# Redesigning an antibody Fv against a bacterial ATPase-family protein

The target was a bacterial protein annotated as an ATPase/histidine kinase/DNA gyrase B/HSP90 domain protein, and the sequence used may be just one domain of it. Its binding site consisted of helices and their connecting loops, with aromatic side chains set among charged ones.

Target sequence: MEQLGERIGLSRVQLYRKTKTLCGYSPNELLRATRLKRAASLLASTEKTIAEITYEVGFSSPSYFTKCYKEFFGENPANFLKRKNENTGL

Starting Fv: VH: QVQLQQPGAELVRPGASVKLSCKASGYNLDDSQMNWFKQRPDQGLEWIGRIVTYDGRTHYNQKFKDKAILTVDRSSSTAYMQLSSLTSEDSAVYYCTRRFGLGSAGRYKVYWGQGTSVTVSS VL: DVVMTQTPLSLPVSLGDQASISCRSSQTDDDDDGDFYVHWYLQKPGQSPKLLIYKNSNRASGVPDRFSGSGSGTDFTLKISRVEAEDLGVYFCSQDYNTDETFGGGTKLEIK

Backbone model:
């Protein structure tokens, strides 16, 4: 796990409080949100599989990725792909 | 503390459109799921749709697909719902809600606006 | 569409009673992720709904432990171990297993 606080000289507690104050997320939650946003970009712009995207963005399993994706975006990645293909006529 | 500010009431004529606002205070709307609900006393709560503020993707209840359009203005932290071709069946209280996409214990921190009462009458 | 059937429609109680509200879903989880995406809300008169229980059994922040949710498959229950005056109002269950969220018809918890 990235240790952002060590890179910029903040204690782990200070970093946690600062990120919560500025954006309402902990550092770990920010990392996960960043990974999910990148995954959404890859789902939209490439033909990579869910499994390929899972590992490319740093998740350890497709099932955990799918759960996190659904909680963040309100739909699982497979449903997004179905809508994407319907909208493009494919 | 997150608060969602909605106008209290809108009076509109049949056939017109109305654009309801939902302004967030506290945190910006980035990484939020904004949901909209319709409540009539005799028909309970109905989910209208959702907009994800990060990329603007929308998902609509099929019943409202041709009735509602959801948008967000991230710079003003305001979500909008436009209702078109209004009839008396559209008279209701309309709530917006905010769900954070992620959060520690708070991924199910759901914040409700106070609702806008829309009355459609001639 | 997933239909949430909620019973009873009205639940008269005395303060201090236990209350139990049922919710039945017309279909089960189609994601196979092991979670139950059934939620419970309380709406007090003149107020917007407030989330009490999410994903079957998790209490939302600030919700007293006298509220508990349970269930599996299609049958879900909200229990209030000792009803207080602040608990009165209309309770809704909902589900959002897929992209559409649907609500039960509501249960009015009121004093006898």
């Amino acid at each position: 796990m990235e240790q952002l606080g060590e890179r910029i000289g903040l204690s782990r507690v200070q970093l946690y409080r600062k990120t919560k104050t500025l954006c309402g997320y902990s550092p770990n939650e920010l990392l996960r949100a960043t990974r999910l946003k990148r995954a959404a970009s890859l789902l939209a712009s490439t033909e990579k599989t869910i499994a390929e995207i899972t590992y490319e963005v740093g998740f350890s399993s497709p099932s955990y990725f799918t759960k996190c994706y659904k909680e963040f975006f309100g739909e699982n990645p497979a449903n997004f792909l179905k809508r994407k293909n319907e909208n493009t006529g494919l | 503390q997150v608060q969602l500010q909605q106008p209290g009431a809108e009076l509109v004529r049949p056939g017109a459109s109305v654009k309801l606002s939902c302004k967030a205070s506290g945190y910006n709307l980035d990484d939020s799921q904004m949901n909209w609900f319709k409540q009539r006393p005799d028909q309970g709560l109905e989910w209208i749709g959702r907009i994800v503020t990060y990329d603007g993707r929308t998902h609509y209840n099929q019943k409202f697909k041709d009735k509602a359009i959801l948008t967000v203005d991230r710079s003003s932290s305001t979500a909008y719902m436009q209702l078109s071709s209004l009839t008396s069946e559209d008279s209701a209280v309309y709530y917006c809600t905010r769900r954070f996409g992620l959060g520690s214990a708070g991924r199910y921190k759901v914040y409700w606006g106070q609702g806008t009462s829309v009355t459609v009458s001639s | 569409d997933v239909v949430m059937t909620q019973t009873p429609l009205s639940l008269p109680v005395s303060l201090g009673d236990q209350a139990s509200i049922s919710c039945r879903s017309s279909q089960t989880d189609d994601d196979d992720d092991g979670d139950f995406y059934v939620h419970w809300y309380l709406q007090k008169p003149g107020q917007s709904p407030k989330l009490l229980i999410y994903k079957n059994s998790n209490r939302a922040s600030g919700v007293p432990d006298r509220f508990s949710g349970s269930g599996s498959g299609t049958d879900f229950t909200l229990k209030i171990s000792r009803v207080e005056a602040e608990d009165l109002g209309v309770y809704f269950c909902s589900q959002d297993y897929n992209t559409d969220e649907t609500f039960g018809g509501g249960t009015k918890l009121e004093i006898k």

Residues are numbered sequentially along each chain. H: and L: mark the binder's heavy and light chains, and residues without a prefix belong to the target. The site included Y25, K37 and the stretch from K67 to E75.

All structures and binding effects here are model predictions, not experimental findings. Each design was built from the best one so far, called the reference, and compared with it.

## H:R57W

H:R57, in CDR-H2, hydrogen-bonded to Y69, lay against F73 and F80, and formed a salt bridge with E75, though it sat near the positive R83. Once H:R57W was introduced, the predicted interaction weakened. The model could not place the binder reliably, and the starting Fv remained the reference. Tryptophan can cover aromatic neighbours but has no charge to offer E75, which may explain the loss.

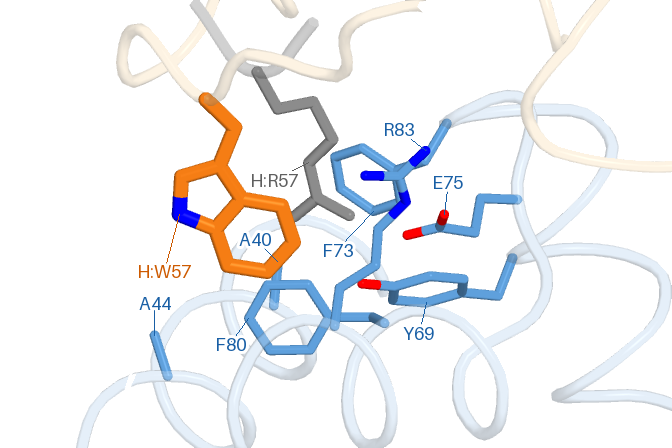
H:R57W near Y69, F73, E75 and F80, with the old side chain gray, the new one orange and target residues blue. Dashes in these pictures mark polar contacts in a single prediction; some don't hold up in repeat predictions, and the text doesn't count them.

## H:G101W + H:R107Q + L:D96H

In CDR-H3, H:G101 grazed E71 and F72, while H:R107 rested on E71. L:D96, in CDR-L3, only brushed K70. These replacements yielded a binder predicted to grip the target far more firmly, and it became the reference.

H:W101 lay against E71 and hydrogen-bonded to it, whereas H:Q107 and L:H96 made no lasting contact. L:Y37 also engaged E71 and H:D31 bonded to Y25, although backbone hydrogen bonds at K70 and G74 disappeared. Fuller coverage of E71 plausibly helped, but this design alone could not apportion the credit.

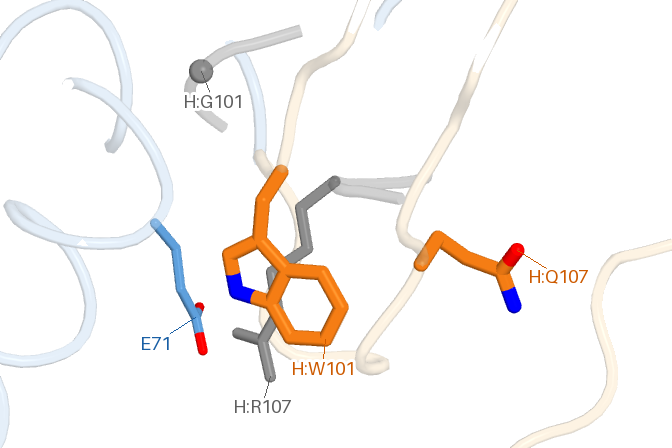
H:G101W and H:R107Q beside E71, with the old binder laid onto the new pose.

## H:D30S + H:Y54L + H:L102V + H:G103A

H:D30 skimmed K37 and F72, and H:Y54 leaned on K37. H:L102 nestled among Y25, E29, A33 and F72, while the backbone of H:G103 hydrogen-bonded to R32. Relative to the reference, these replacements made the predicted interaction much weaker, and they were dropped. No dependable pose emerged. Smaller side chains at H:54 and H:102 may have left gaps, or alanine may have restricted the loop.

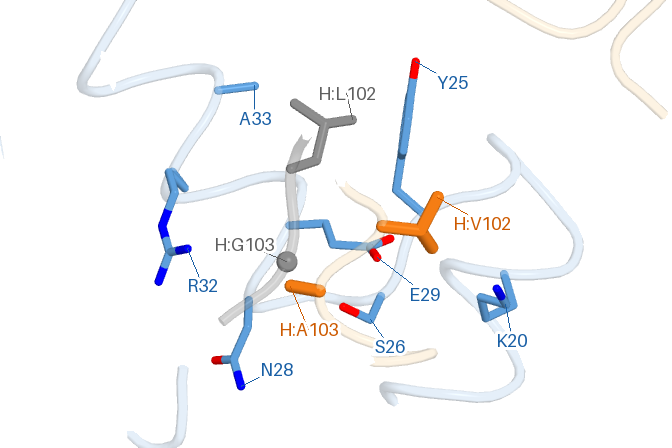
H:L102V and H:G103A near Y25, E29, R32 and A33, laid onto the earlier pose.

## H:Q33L + H:G103D + L:D32G

H:Q33, in CDR-H1, hydrogen-bonded to the backbone of E71 and F72. H:G103 had its backbone bond to R32, and L:D32 had no regular partner. With this combination, predicted binding got much worse, so the reference stood. The binder's placement was uncertain. Leucine's side chain cannot form hydrogen bonds, making it a reasonable suspect, though the other replacements may have contributed.

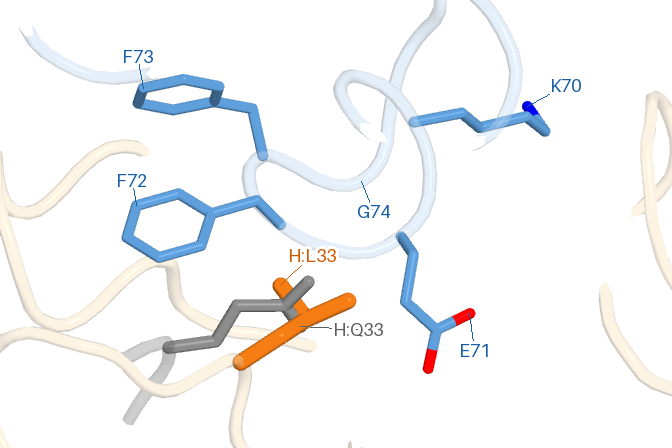
H:Q33L beside the target stretch from K70 to G74.

## H:Q33R

Here the same glutamine, with its bonds to the E71 and F72 backbone, was replaced alone. The sequence containing H:Q33R was predicted to bind far more loosely and was discarded. It too lacked a trustworthy pose. Arginine can donate hydrogen bonds, but it is longer and charged. Together with the leucine design, this suggested a need for a neutral polar group with glutamine's reach.

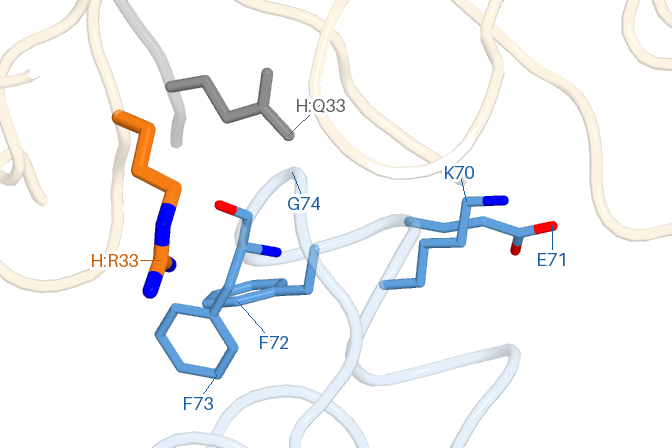
H:Q33R near E71 and F72, laid onto the earlier pose.

## H:W101G

This replacement restored glycine where H:W101 had covered E71 and bonded to it. Once it was introduced, the modelled interaction weakened, so tryptophan stayed. H:G101 hardly reached E71, the pose shifted, and H:L102 traded A33 and F72 for E71. This isolated a contribution from tryptophan in this background, perhaps through holding E71 and steadying the neighbouring leucine.

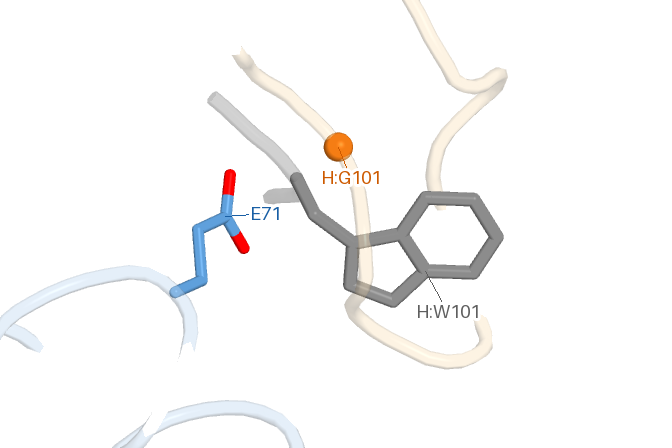
H:W101G beside E71, with the old binder laid onto the new pose.

## H:D31E

H:D31, in CDR-H1, formed a salt bridge with K37 and both touched and hydrogen-bonded to Y25. H:D31E yielded a binder expected to grip much less firmly, and it was not kept.

Glutamate preserved the salt bridge but lost Y25. Elsewhere, H:L102 left A33 and L:Y37 let go of E71. Charge alone was apparently insufficient: an extra methylene probably disturbed a close fit, showing that even a conservative replacement can be costly.

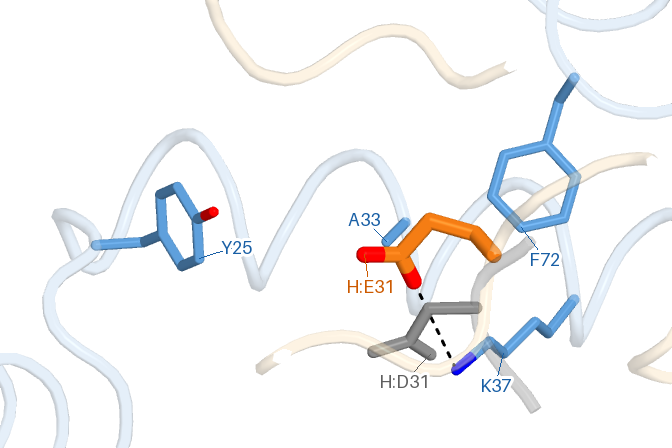
H:D31E among Y25, A33, K37 and F72.

## H:R57H + H:L102F + L:D33N

H:R57 spanned Y69, F73, E75 and F80, H:L102 sat between Y25, E29, A33 and F72, and L:D33 lightly touched K67. Relative to the reference, the computed interaction became much weaker, and the replacements were set aside. No reliable complex was obtained. Histidine lacks arginine's reach and dependable charge, and phenylalanine may have crowded the space leucine filled.

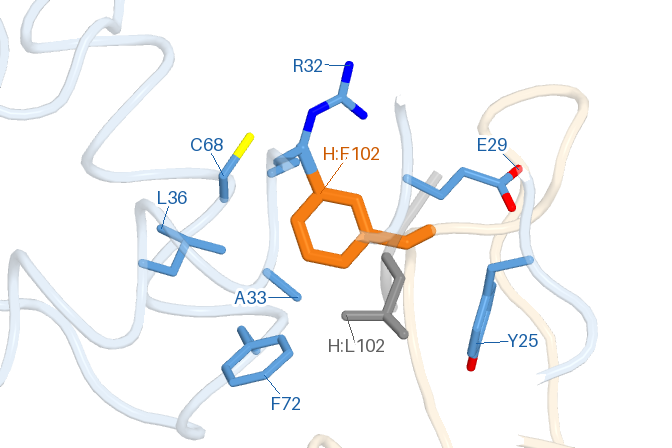
H:L102F surrounded by Y25, E29, A33 and F72.

## H:D31M + H:D55L + H:R57W

H:D31 held Y25 and K37, H:D55 grazed F73, and H:R57 made its contacts around Y69 and E75. For this set, predicted binding got far worse, leaving the reference unchanged.

H:M31 found no stable partner, H:L55 met A40, and H:W57 lay against A44 and F80. H:H59 moved from E75 to R83. The new nonpolar contacts apparently could not repay the lost salt bridges and hydrogen bonds.

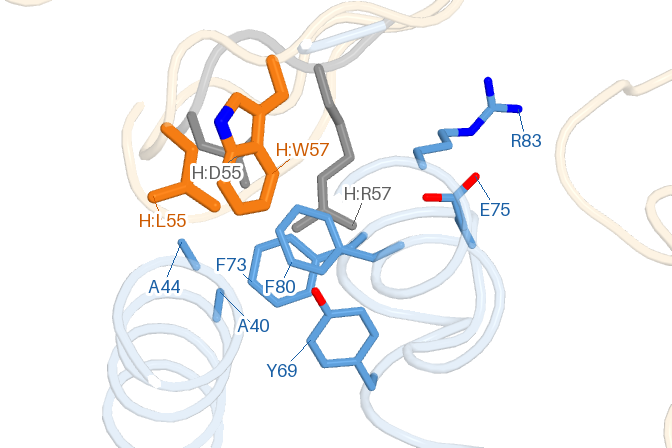
H:R57W and H:D55L near A40, A44, E75 and F80.

## H:D31Y + H:D55N + H:L102D + L:D33Y

H:D31 engaged Y25 and K37, and H:L102 occupied its niche beside F72. H:D55 and L:D33 only brushed F73 and K67, respectively. The sequence containing these replacements bound far more loosely in the prediction and was abandoned. Its pose was unresolved. Likely costs included removing the charge facing K37 and putting an acid into a largely nonpolar space near E29.

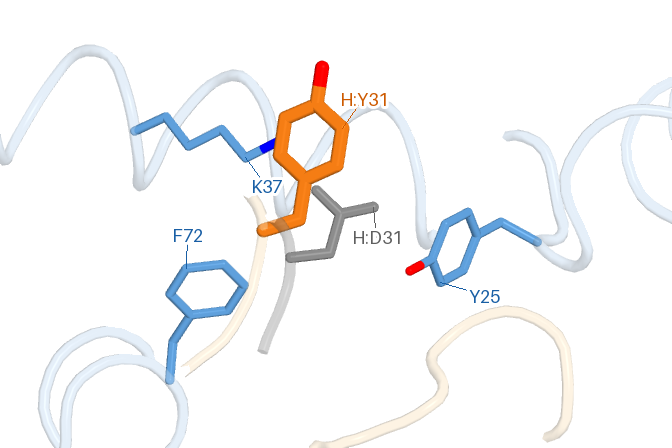
H:D31Y near Y25, K37 and F72, laid onto the earlier pose.

## H:V52W + H:H59Y + L:Y37D

In CDR-H2, H:V52 touched F73, while H:H59 lay along G74 and E75 and hydrogen-bonded to the latter. L:Y37, in CDR-L1, contacted and bonded to E71. Once these replacements were introduced, the predicted interaction weakened sharply, and the reference stood. The model gave no convincing placement. Larger rings might have crowded F73 through E75, but no single replacement could be blamed.

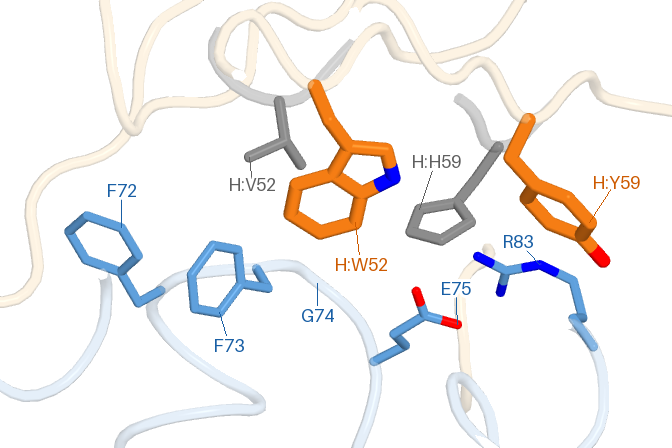
H:V52W and H:H59Y near F73, G74 and E75, laid onto the earlier pose.

## H:N28Q + H:D31T + L:D31Y

H:N28 skimmed Y25, H:D31 held Y25 and K37, and the light chain's L:D31 just reached N76. The combination yielded a binder predicted to grip far less firmly, and it was passed over. No pose could be trusted. Threonine is short and polar but cannot form a salt bridge with K37, a possible cause among several.

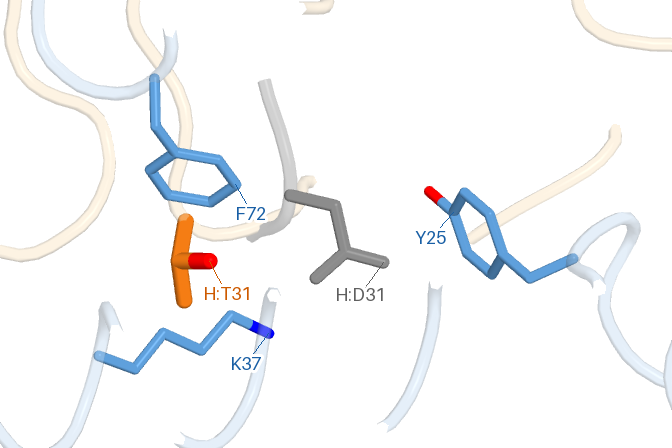
H:D31T near Y25, K37 and F72, laid onto the earlier pose.

## H:D31E + H:R50K + H:H59I

Alongside H:D31, with its hold on Y25 and K37, this design changed H:R50, which touched G74, and H:H59, which contacted G74 and E75. Relative to the reference, the modelled interaction was much weaker, so nothing carried forward. The binding geometry was uncertain. H:D31E had already been costly alone, and isoleucine could not reproduce histidine's hydrogen bond to E75.

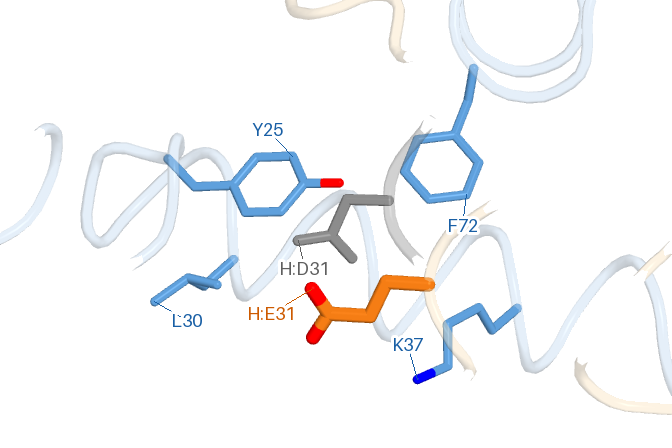
H:D31E near Y25, L30, K37 and F72.

## H:W101G + H:Q107S + L:D100P

H:W101 covered and bonded to E71, whereas H:Q107 and L:D100 had no persistent target contacts. With these replacements, predicted binding got much worse, and the reference was retained. There was no reliable pose to inspect. Removing tryptophan had hurt less on its own, so the other replacements probably added a cost, perhaps through loop shape. Their contacts offered no explanation.

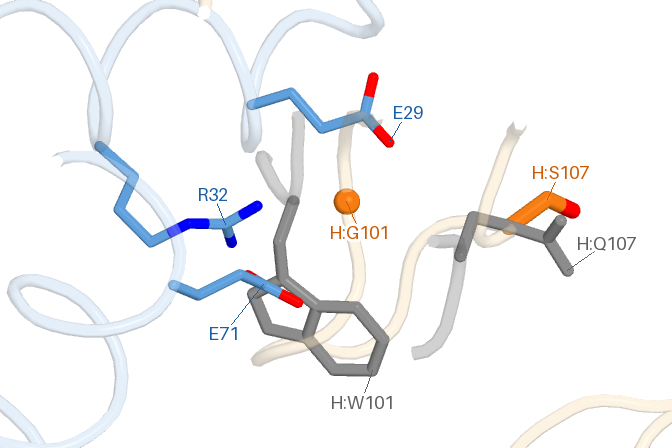
H:W101G and H:Q107S near E29, R32 and E71.

## L:Y37D

L:Y37, which lay against E71 and hydrogen-bonded to it, was now replaced alone. The sequence containing L:Y37D was predicted to bind more tightly and became the reference.

L:D37 formed a salt bridge with K70, despite sitting near the negative E71. H:R50 regained its bond to the G74 backbone, H:Y54 reached F73, and H:W101 met K67 while losing its hydrogen bond to E71. Pairing with K70 probably outweighed the repulsion. In hindsight, the earlier loss with L:Y37D likely arose from the accompanying H:V52W + H:H59Y.

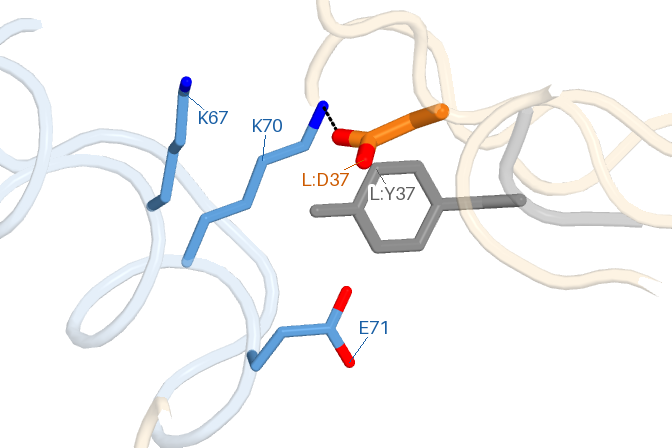
L:Y37D beside K67, K70 and E71.

## H:F100D + H:W101G + H:Y108R + L:D100Q

In the updated reference, H:F100 rested on Y25, H:W101 lay across K67, C68 and E71, and H:Y108 touched and bonded to E71. L:D100 had no regular partner. Once these replacements were introduced, the predicted interaction strengthened, and all were kept.

H:D100 stayed against Y25 and added a hydrogen bond, while H:R108 formed a salt bridge with E71. H:G101 only grazed E71 and F72, and L:Q100 remained unengaged. Arginine's pairing with E71 may have made tryptophan dispensable, although no design separated these effects.

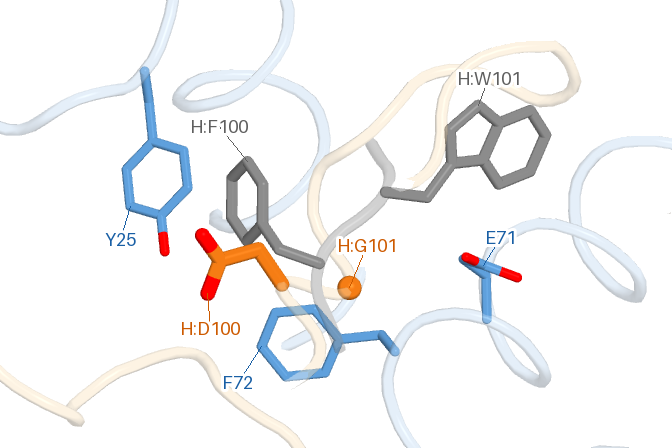
H:W101G and H:F100D near Y25, E71 and F72, with the old binder laid onto the new pose.

## The resulting Fv

This last design was the best overall, with a confidently modelled interface and far better predicted binding than the start. It carried H:F100D + H:R107Q + H:Y108R + L:Y37D + L:D96H + L:D100Q, with H:101 back at glycine.

Final sequence: VH: QVQLQQPGAELVRPGASVKLSCKASGYNLDDSQMNWFKQRPDQGLEWIGRIVTYDGRTHYNQKFKDKAILTVDRSSSTAYMQLSSLTSEDSAVYYCTRRDGLGSAGQRKVYWGQGTSVTVSS VL: DVVMTQTPLSLPVSLGDQASISCRSSQTDDDDDGDFDVHWYLQKPGQSPKLLIYKNSNRASGVPDRFSGSGSGTDFTLKISRVEAEDLGVYFCSQHYNTQETFGGGTKLEIK

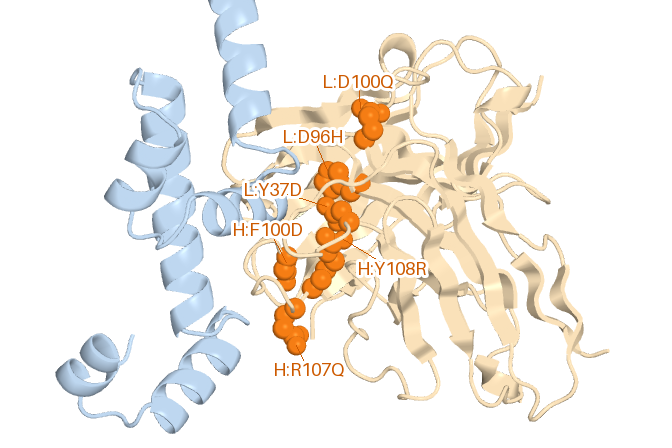
The whole final complex, with the target pale blue, the binder pale orange and side chains differing from the start as orange spheres.

## What this target wants from a binder

The predictions favored precisely placed polar groups: a short acid at H:31 for K37, glutamine at H:33 for the backbone around E71, and arginine at H:57 for Y69 and E75. Aspartate suited L:37, facing K70, while other CDR-L1 aspartates paired with K67.

E71 appeared to reward a partner from CDR-H3, either tryptophan at H:101 or, in the best design, arginine at H:108. That design also offered Y25 a hydrogen bond from H:D100 and kept H:V52, H:Y54 and H:L102 against the target's aromatic rings, with H:H59 beside E75. The evidence for these last positions came only from combined replacements.

The predictions argued against lengthening or neutralizing H:D31, replacing H:Q33, or trading the charge of H:R57 for aromatic bulk. More tentatively, they discouraged resizing or charging H:L102 and crowding F73 through E75.